Nanobody design against an actinomycete acyl carrier protein

Target, an acyl carrier protein from Actinomycetes: MWDAQFEDILRGFLPFIEPDEELGADASLRDLGLDSLGTVELLALLEGTYGVRFVDDALTMETFATPATLWKTLTQMT

Starting nanobody, numbered sequentially rather than by an antibody scheme: QVQLQESGGGLVQAGGSLRLSCAASGSVNSRSRMGWYRQAPGKQREFVAISTSSGSYEAGSVKGRFTISRDNAKNTVYLQMNSLEPEDTAVYYCNVLARGGRYWGQGTQVTVSA

Here is the predicted structure of the unmutated complex.
Amino acid sequence: MWDAQFEDILRGFLPFIEPDEELGADASLRDLGLDSLGTVELLALLEGTYGVRFVDDALTMETFATPATLWKTLTQMT
Amino acid sequence: QVQLQESGGGLVQAGGSLRLSCAASGSVNSRSRMGWYRQAPGKQREFVAISTSSGSYEAGSVKGRFTISRDNAKNTVYLQMNSLEPEDTAVYYCNVLARGGRYWGQGTQVTVSA
């Protein structure tokens, strides 16, 4: 499960999630409003916040599919 | 719906400073991502900075010179631009990612003379 900082960051890029809606591990980030511009911005913010760099192998459609896959990829880089 | 009011642009000499403001009204809150983009003549719009509830990020081309900050009580984001160079000349756009989608301001012109 992800930490509170990750959730706070991620929710800022999901315009269609309700404030009291649980962020499910398998929820579609695209369906919650993550677009291609938001993906670039989210990547940059996560890299800066966690002191990591997403290499080409980590930049897949699967990585940004759900909160769980994004968190898994992020933690593999730390 | 979100309405954006940008201000603070203008003409400044190289090495000078400007502070841009963008006030958001409507369906925005402290969790909404707010940020800045810019577009120079003949170029594509490029990312400048973002602010979220948990952090901020400035693009590498402006890091150390530009700082984004925000006042959540006013739903207002600021871009402090220091050590301005002629290459910073562009229209600067406020952008908000809030409930219901992504919203853009009208833009404010920043011109940096040599």

All structures and changes in binding described here are computed predictions, not measurements.

Candidate 1. Ser53→Tyr + Gly101→Lys is predicted to be strongly deleterious. In the starting nanobody, Ser53 in CDR2 only grazes target Asp8, and Gly101 in CDR3 lies lightly against target Pro15 and Phe16. The variant has no reliable binding mode. Either larger side chain could crowd the interface, and the pair does not reveal which.

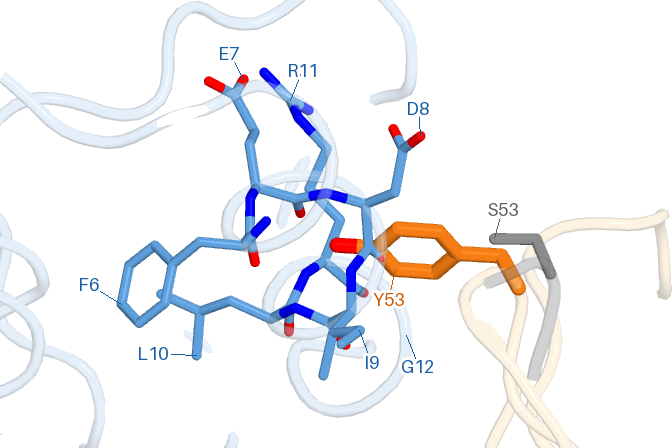
Ser53→Tyr laid onto the earlier design's pose near target Asp8, Ile9 and Arg11, with the old side chain gray, the new one orange and target residues blue. Dashes in these pictures mark polar contacts in a single prediction; the discussion ignores those that don't recur across predictions.

Candidate 2. With Arg31→Asp + Gly100→Met, predicted affinity falls sharply. Binder Arg31 in CDR1 rests against target Arg11 despite their like charges, while Gly100 in CDR3 forms a backbone hydrogen bond with target Pro15. An aspartate might seem a better partner for Arg11, but no dependable complex emerges, and its effect cannot be separated from losing the glycine.

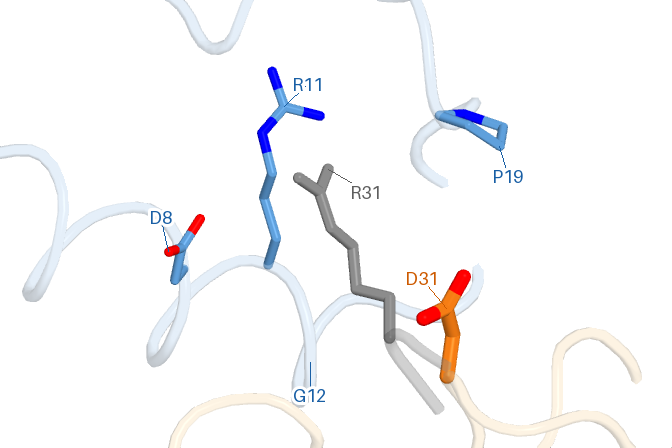
Arg31→Asp with target Asp8, Arg11, Gly12 and Pro19.

Candidate 3. Ser56→Val + Gly100→Tyr underperforms badly in silico and cannot be placed on the target with confidence. Binder Ser56 in CDR2 originally just brushes target Leu45. Gly100 is again replaced in a poor variant, which suggests, without proving, that CDR3 needs glycine's small size or backbone freedom beside target Pro15.

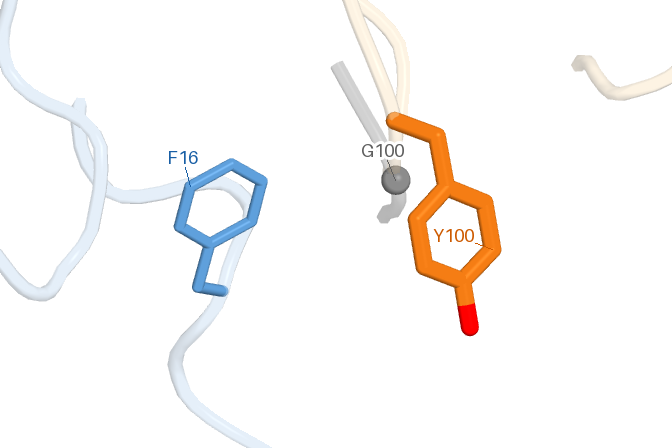
Gly100→Tyr beside target Phe16.

Candidate 4. Ile50→Asp is predicted to destabilize the complex severely, leaving its arrangement uncertain. Binder Ile50 in CDR2 sits against target Phe13, Glu41 and Leu45. Aspartate would bring a negative charge into a largely nonpolar patch and next to a glutamate, so lost packing and repulsion are both plausible causes.

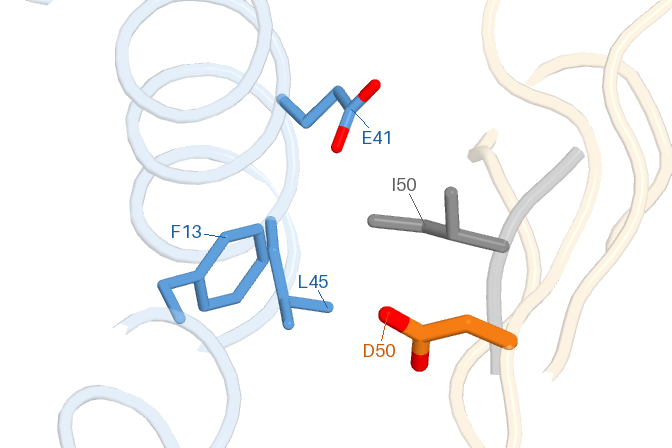
Ile50→Asp with target Phe13, Glu41 and Leu45.

Candidate 5. The modelled interface deteriorates drastically with Gly101→Ala. Binder Gly101 has only slight contact with target Pro15 and Phe16, yet one added methyl group leaves no trustworthy pose. The contacts alone do not explain this. The loop may need a backbone conformation that only glycine adopts easily, or there may be no room for a side chain.

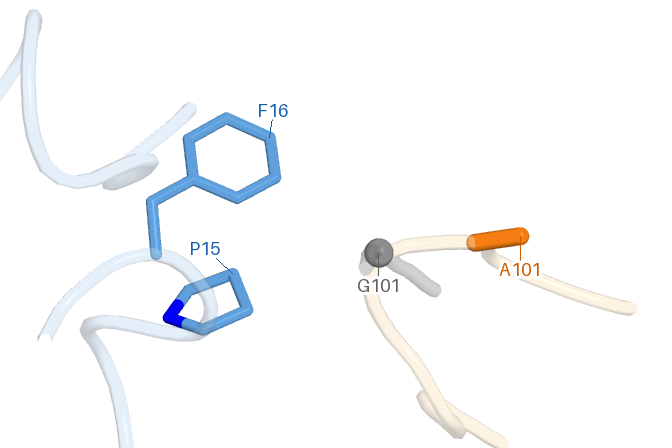
Gly101→Ala with target Pro15 and Phe16.

Candidate 6. Gly101→Phe also lowers predicted affinity steeply. An aromatic ring could in principle stack with target Pro15 or Phe16, but the nanobody finds no convincing placement. Since small and large replacements fare alike, the likely requirement is glycine itself, which would also be enough to account for candidate 1.

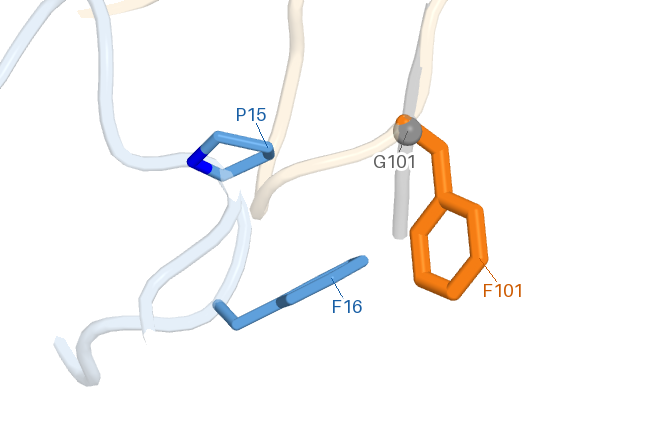
Gly101→Phe laid onto the earlier design's pose, with target Pro15 and Phe16.

Candidate 7. Ser53→Asp + Gly55→Tyr is predicted to be roughly neutral. Binder Gly55 in CDR2 hardly reaches target Leu45, whereas Tyr55 spreads across target Gln5, Ile9, Leu45 and Thr49. Against that, Asp53 puts a negative charge near target Asp8, binder Thr52 loses contact with Leu45, and the bond from Gly100 to target Pro15 disappears. Gains and losses may cancel, and the starting nanobody remains the best design so far.

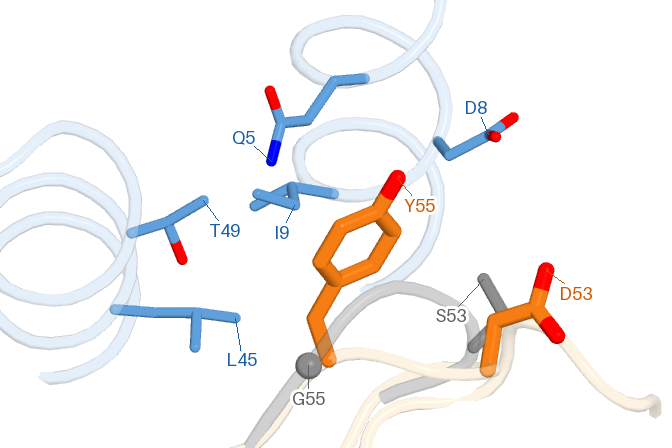
Gly55→Tyr and Ser53→Asp with target Gln5, Asp8, Ile9, Leu45 and Thr49.

Candidate 8. Asn95→Tyr + Gly100→Ser falls far short of the starting nanobody in silico, with no well-defined complex. Binder Asn95, at the base of CDR3, lies at the fringe of target Glu41. A tyrosine there could disturb binder Arg33, Tyr37 and Arg102, which all bond to that glutamate, but the loss of Gly100 is an equally possible cause.

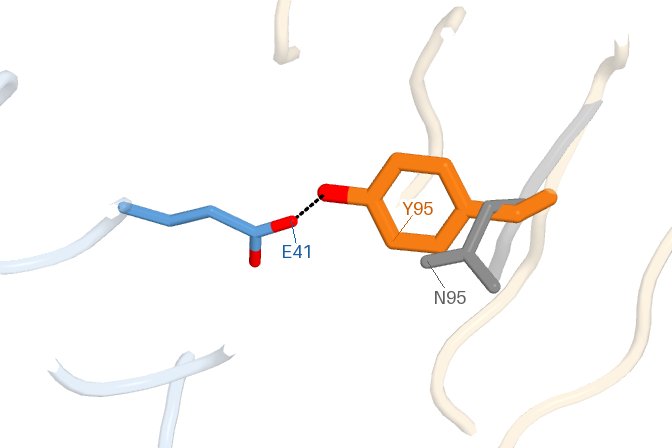
Asn95→Tyr beside target Glu41.

Candidate 9. Arg102→Ile is predicted to be highly deleterious. Binder Arg102 in CDR3 forms salt bridges with target Asp35 and Glu41 and leans against target Leu37. Isoleucine could offer nonpolar contact but cannot pair with either acid. The variant has no settled pose, suggesting that the charge pairing helps anchor the loop.

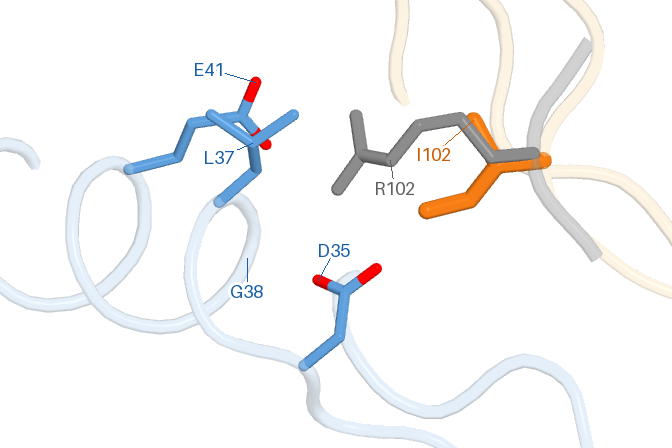
Arg102→Ile with target Asp35, Leu37, Gly38 and Glu41.

Candidate 10. Predicted affinity falls with Gly55→Ile + Ala98→Ser. Binder Ile55 reaches target Ile9 and Leu45, and binder Ser54 gains a hydrogen bond to target Asp8. In CDR3, Ser98 is as marginal to target Pro15 as the alanine was. However, binder Ile50 and Thr52 both lose Leu45, and Gly100 loses its bond to Pro15. The new contacts appear to displace existing ones rather than add to them.

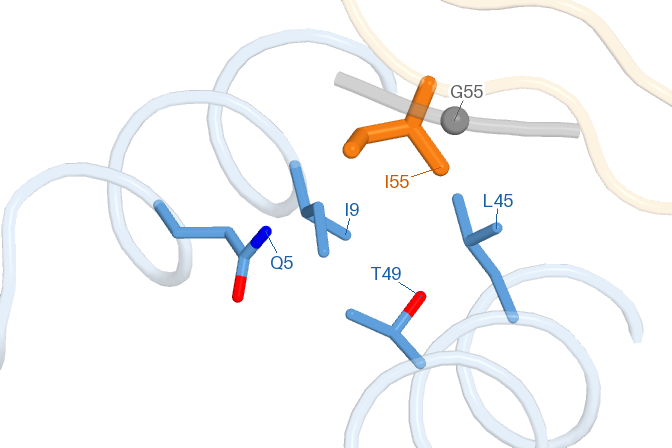
Gly55→Ile with target Gln5, Ile9, Leu45 and Thr49.

Candidate 11. Ile50→Leu outperforms the starting nanobody in silico and becomes the best design so far. Leucine meets the same target residues, Phe13, Glu41 and Leu45. Binder Arg33 gains a backbone hydrogen bond with target Gly12 but lies less closely against Glu41, while binder Leu97 and Gly100 loosen from target Pro15. These exchanges do not clearly explain the gain. Leucine keeps the nonpolar character that aspartate lacked, and its different branching may fit the patch better.

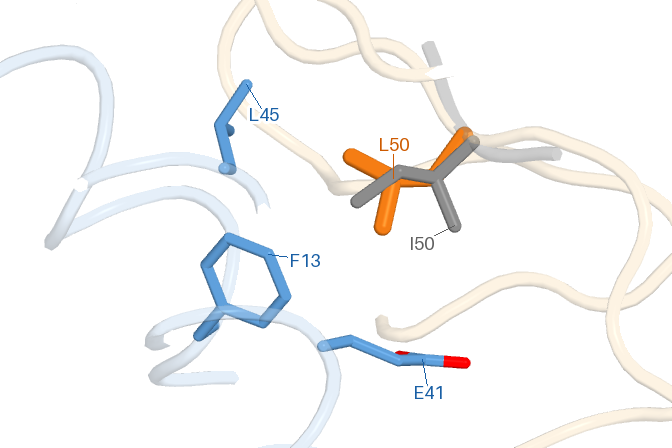
Ile50→Leu with target Phe13, Glu41 and Leu45.

Candidate 12. Added to the Leu50 design, Arg99→Met + Gly100→His is predicted to destabilize the complex greatly, and no reliable pose remains. Methionine cannot keep the salt bridge from binder Arg99 in CDR3 to target Glu18. Histidine adds bulk where Gly100 now only skims target Pro15 and Phe16. Either change could be responsible.

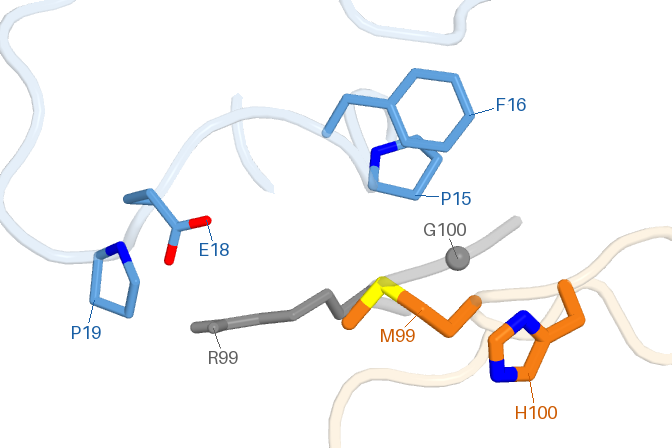
Arg99→Met and Gly100→His with target Pro15, Phe16, Glu18 and Pro19.

Candidate 13. Ser32→Asn underperforms the best design so far by a wide margin in silico. Binder Ser32 in CDR1 has only glancing contact with target Gly12, which does little to explain why the placement becomes uncertain. The larger asparagine may crowd this close approach or reshape the loop next to Arg33.

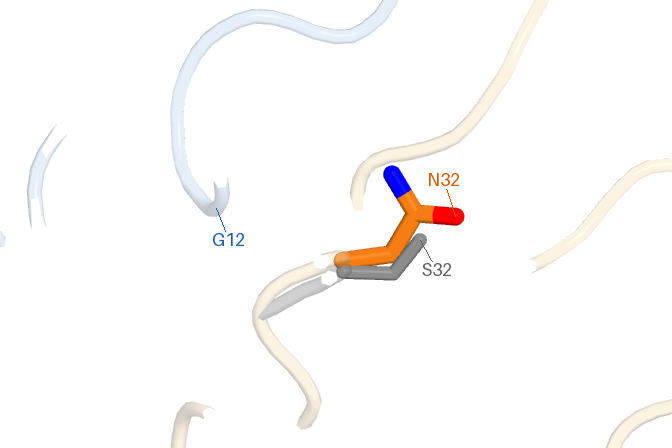
Ser32→Asn beside target Gly12.

Candidate 14. With Arg33→Met, the modelled interface deteriorates severely. Binder Arg33 in CDR1 lies against target Gly12 and Phe13, shares a backbone hydrogen bond with Gly12, and forms a salt bridge with target Glu41. Methionine is similarly long and flexible but uncharged. No credible pose is found, so this design may depend on the salt bridge.

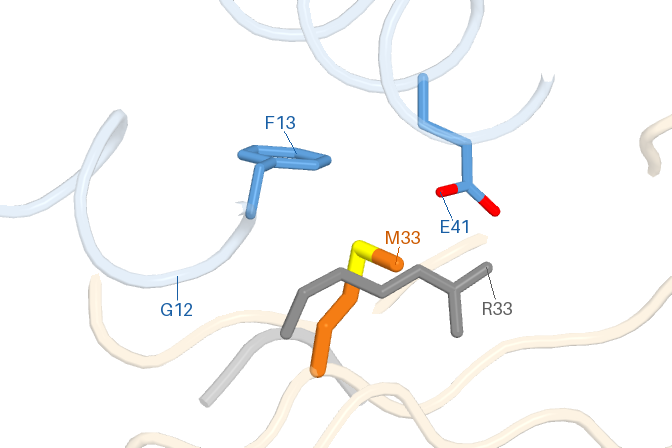
Arg33→Met with target Gly12, Phe13 and Glu41.

Candidate 15. Tyr57→Val + Leu97→Val is predicted to be beneficial, and both mutations join Leu50 in the best design so far. In CDR2, Val57 touches target Ala44 and Leu45, where tyrosine reached only Ala44. In CDR3, Val97 gives up leucine's contact with target Phe13. Framework Phe47 settles against target Val40 and Ala44, and binder Arg33 gains a hydrogen bond to the backbone of target Gly12, while binder Arg31 leaves target Asp8 and Arg11. Smaller side chains may let the nanobody reseat, though neither mutation can be credited alone.

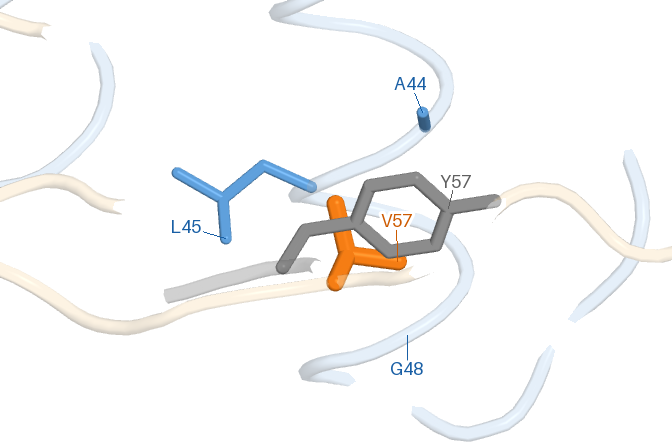
Tyr57→Val with target Ala44, Leu45 and Gly48.

Candidate 16. Predicted affinity drops steeply with Gly55→Val + Arg102→Leu. Binder Val55 reaches target Ile9 and Leu45, but Leu102 keeps none of arginine's contacts with target Asp35, Glu41 and Leu37. The pose shifts: binder Arg31 returns to target Asp8 and Arg11, Arg33 loses a hydrogen bond to target Gly12, and Phe47 lifts off target Val40 and Glu41. Given candidate 9, the missing arginine is the likelier cause.

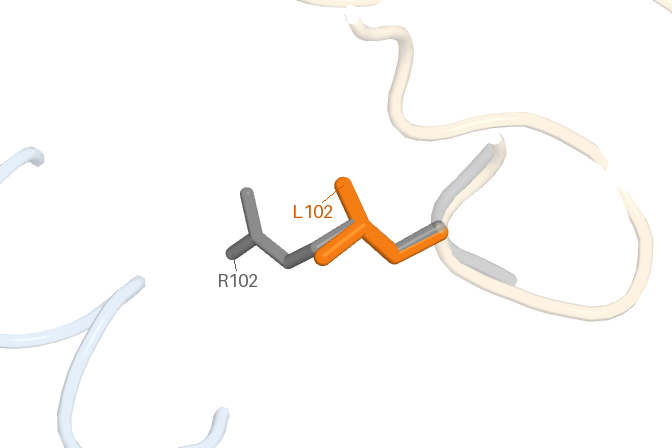
Arg102→Leu, with the old binder laid onto the new pose and no target residue near enough to draw.

Candidate 17. Arg102→Asn is predicted to be very deleterious, leaving the binding mode unresolved. Asparagine can form hydrogen bonds, but it is short and neutral and cannot replace the salt bridges to target Asp35 and Glu41. Polarity alone seems insufficient, and this position probably needs arginine's charge and reach.

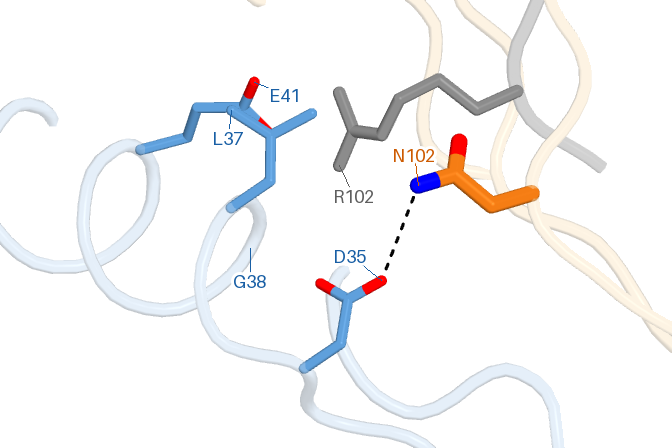
Arg102→Asn with target Asp35, Leu37, Gly38 and Glu41.

Candidate 18. Ser56→Asn + Val57→Tyr heavily underperforms in silico and yields no dependable placement. It enlarges a binder residue at the edge of target Leu45 and restores the original tyrosine where valine meets target Ala44 and Leu45. This fits a preference for compact side chains here, but tyrosine is tolerated in the starting nanobody, and Asn56 could be the cause instead.

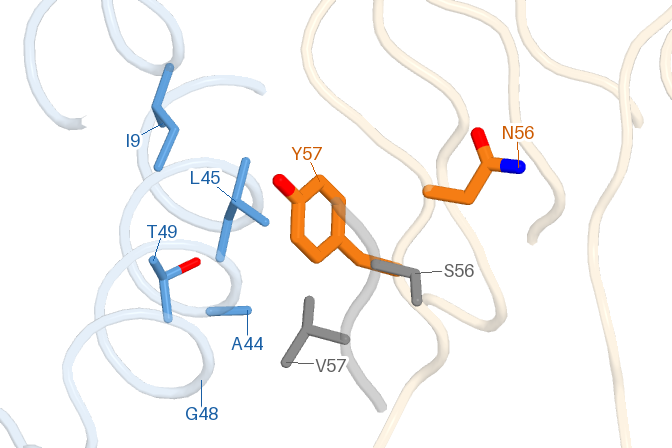
Val57→Tyr and Ser56→Asn with target Ile9, Ala44, Leu45, Gly48 and Thr49.

Candidate 19. Arg33→Met, now made alongside Val57 and Val97, raises predicted affinity and is kept. Binder Met33 stays against target Phe13 and forms a backbone hydrogen bond with target Gly12, but gives up the salt bridge to target Glu41. Binder Arg31 regains its salt bridge with target Asp8 and its contact with Arg11, while Phe47 leaves target Val40, Glu41 and Ala44. The same mutation is strongly deleterious in silico in candidate 14, so its effect depends on the pair of valines, or one of them. The contacts do not show why.

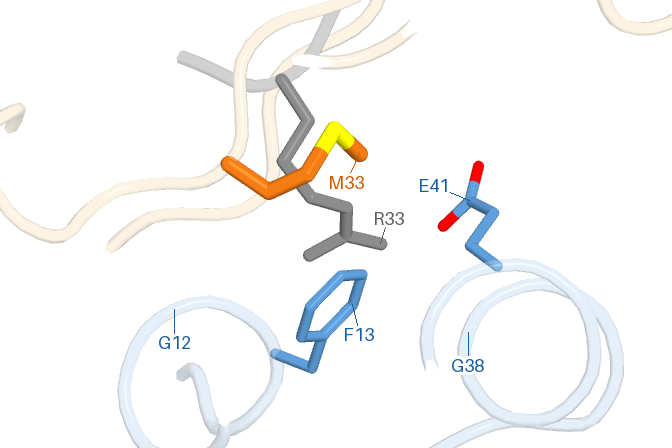
Arg33→Met with target Gly12, Phe13, Gly38 and Glu41.

The best design overall carries Arg33→Met + Ile50→Leu + Tyr57→Val + Leu97→Val. It has a confidently modelled interface and far outperforms the starting nanobody in silico.

Final sequence: QVQLQESGGGLVQAGGSLRLSCAASGSVNSRSMMGWYRQAPGKQREFVALSTSSGSVEAGSVKGRFTISRDNAKNTVYLQMNSLEPEDTAVYYCNVVARGGRYWGQGTQVTVSA

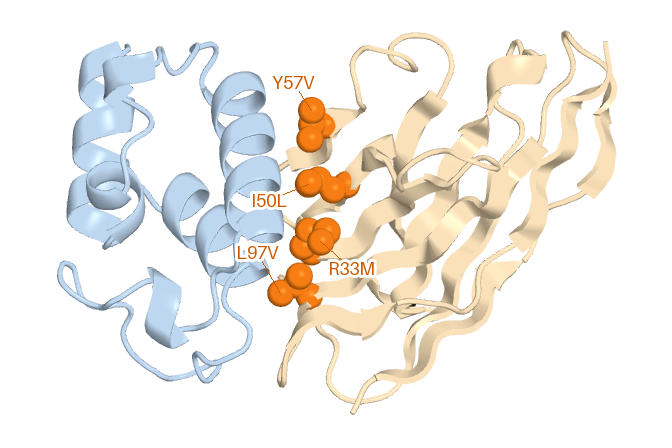
The final complex, with the target pale blue, the nanobody pale orange and side chains that differ from the start shown as orange spheres.

The predictions favor moderately sized, mostly nonpolar side chains over the helical patch formed by target Phe13, Ala44 and Leu45. Binder Met33, Leu50, Thr52, Val57 and Val97 cover it in the final design, with Val97 also reaching target Pro15. Methionine at 33 is favored only with the two valines present.

Around that patch, the modelled interface relies on charged and polar partners for the target's acids. Binder Arg102, the best supported of these, pairs with target Asp35 and Glu41. Arg99 pairs with target Glu18, and Arg31 and Ser54 engage target Asp8. Framework Tyr37 hydrogen-bonds to Glu41 and joins Trp104 against target Leu37.

The predictions also favor keeping binder Ser32 and Gly101, and probably Gly100, although it is never mutated alone. They argue against an acid at binder position 50, a neutral replacement for Arg102, and added bulk where the loops approach target Gly12, Pro15 and Phe16. Larger side chains at position 55 add contacts, but no candidate carrying one is predicted to bind better.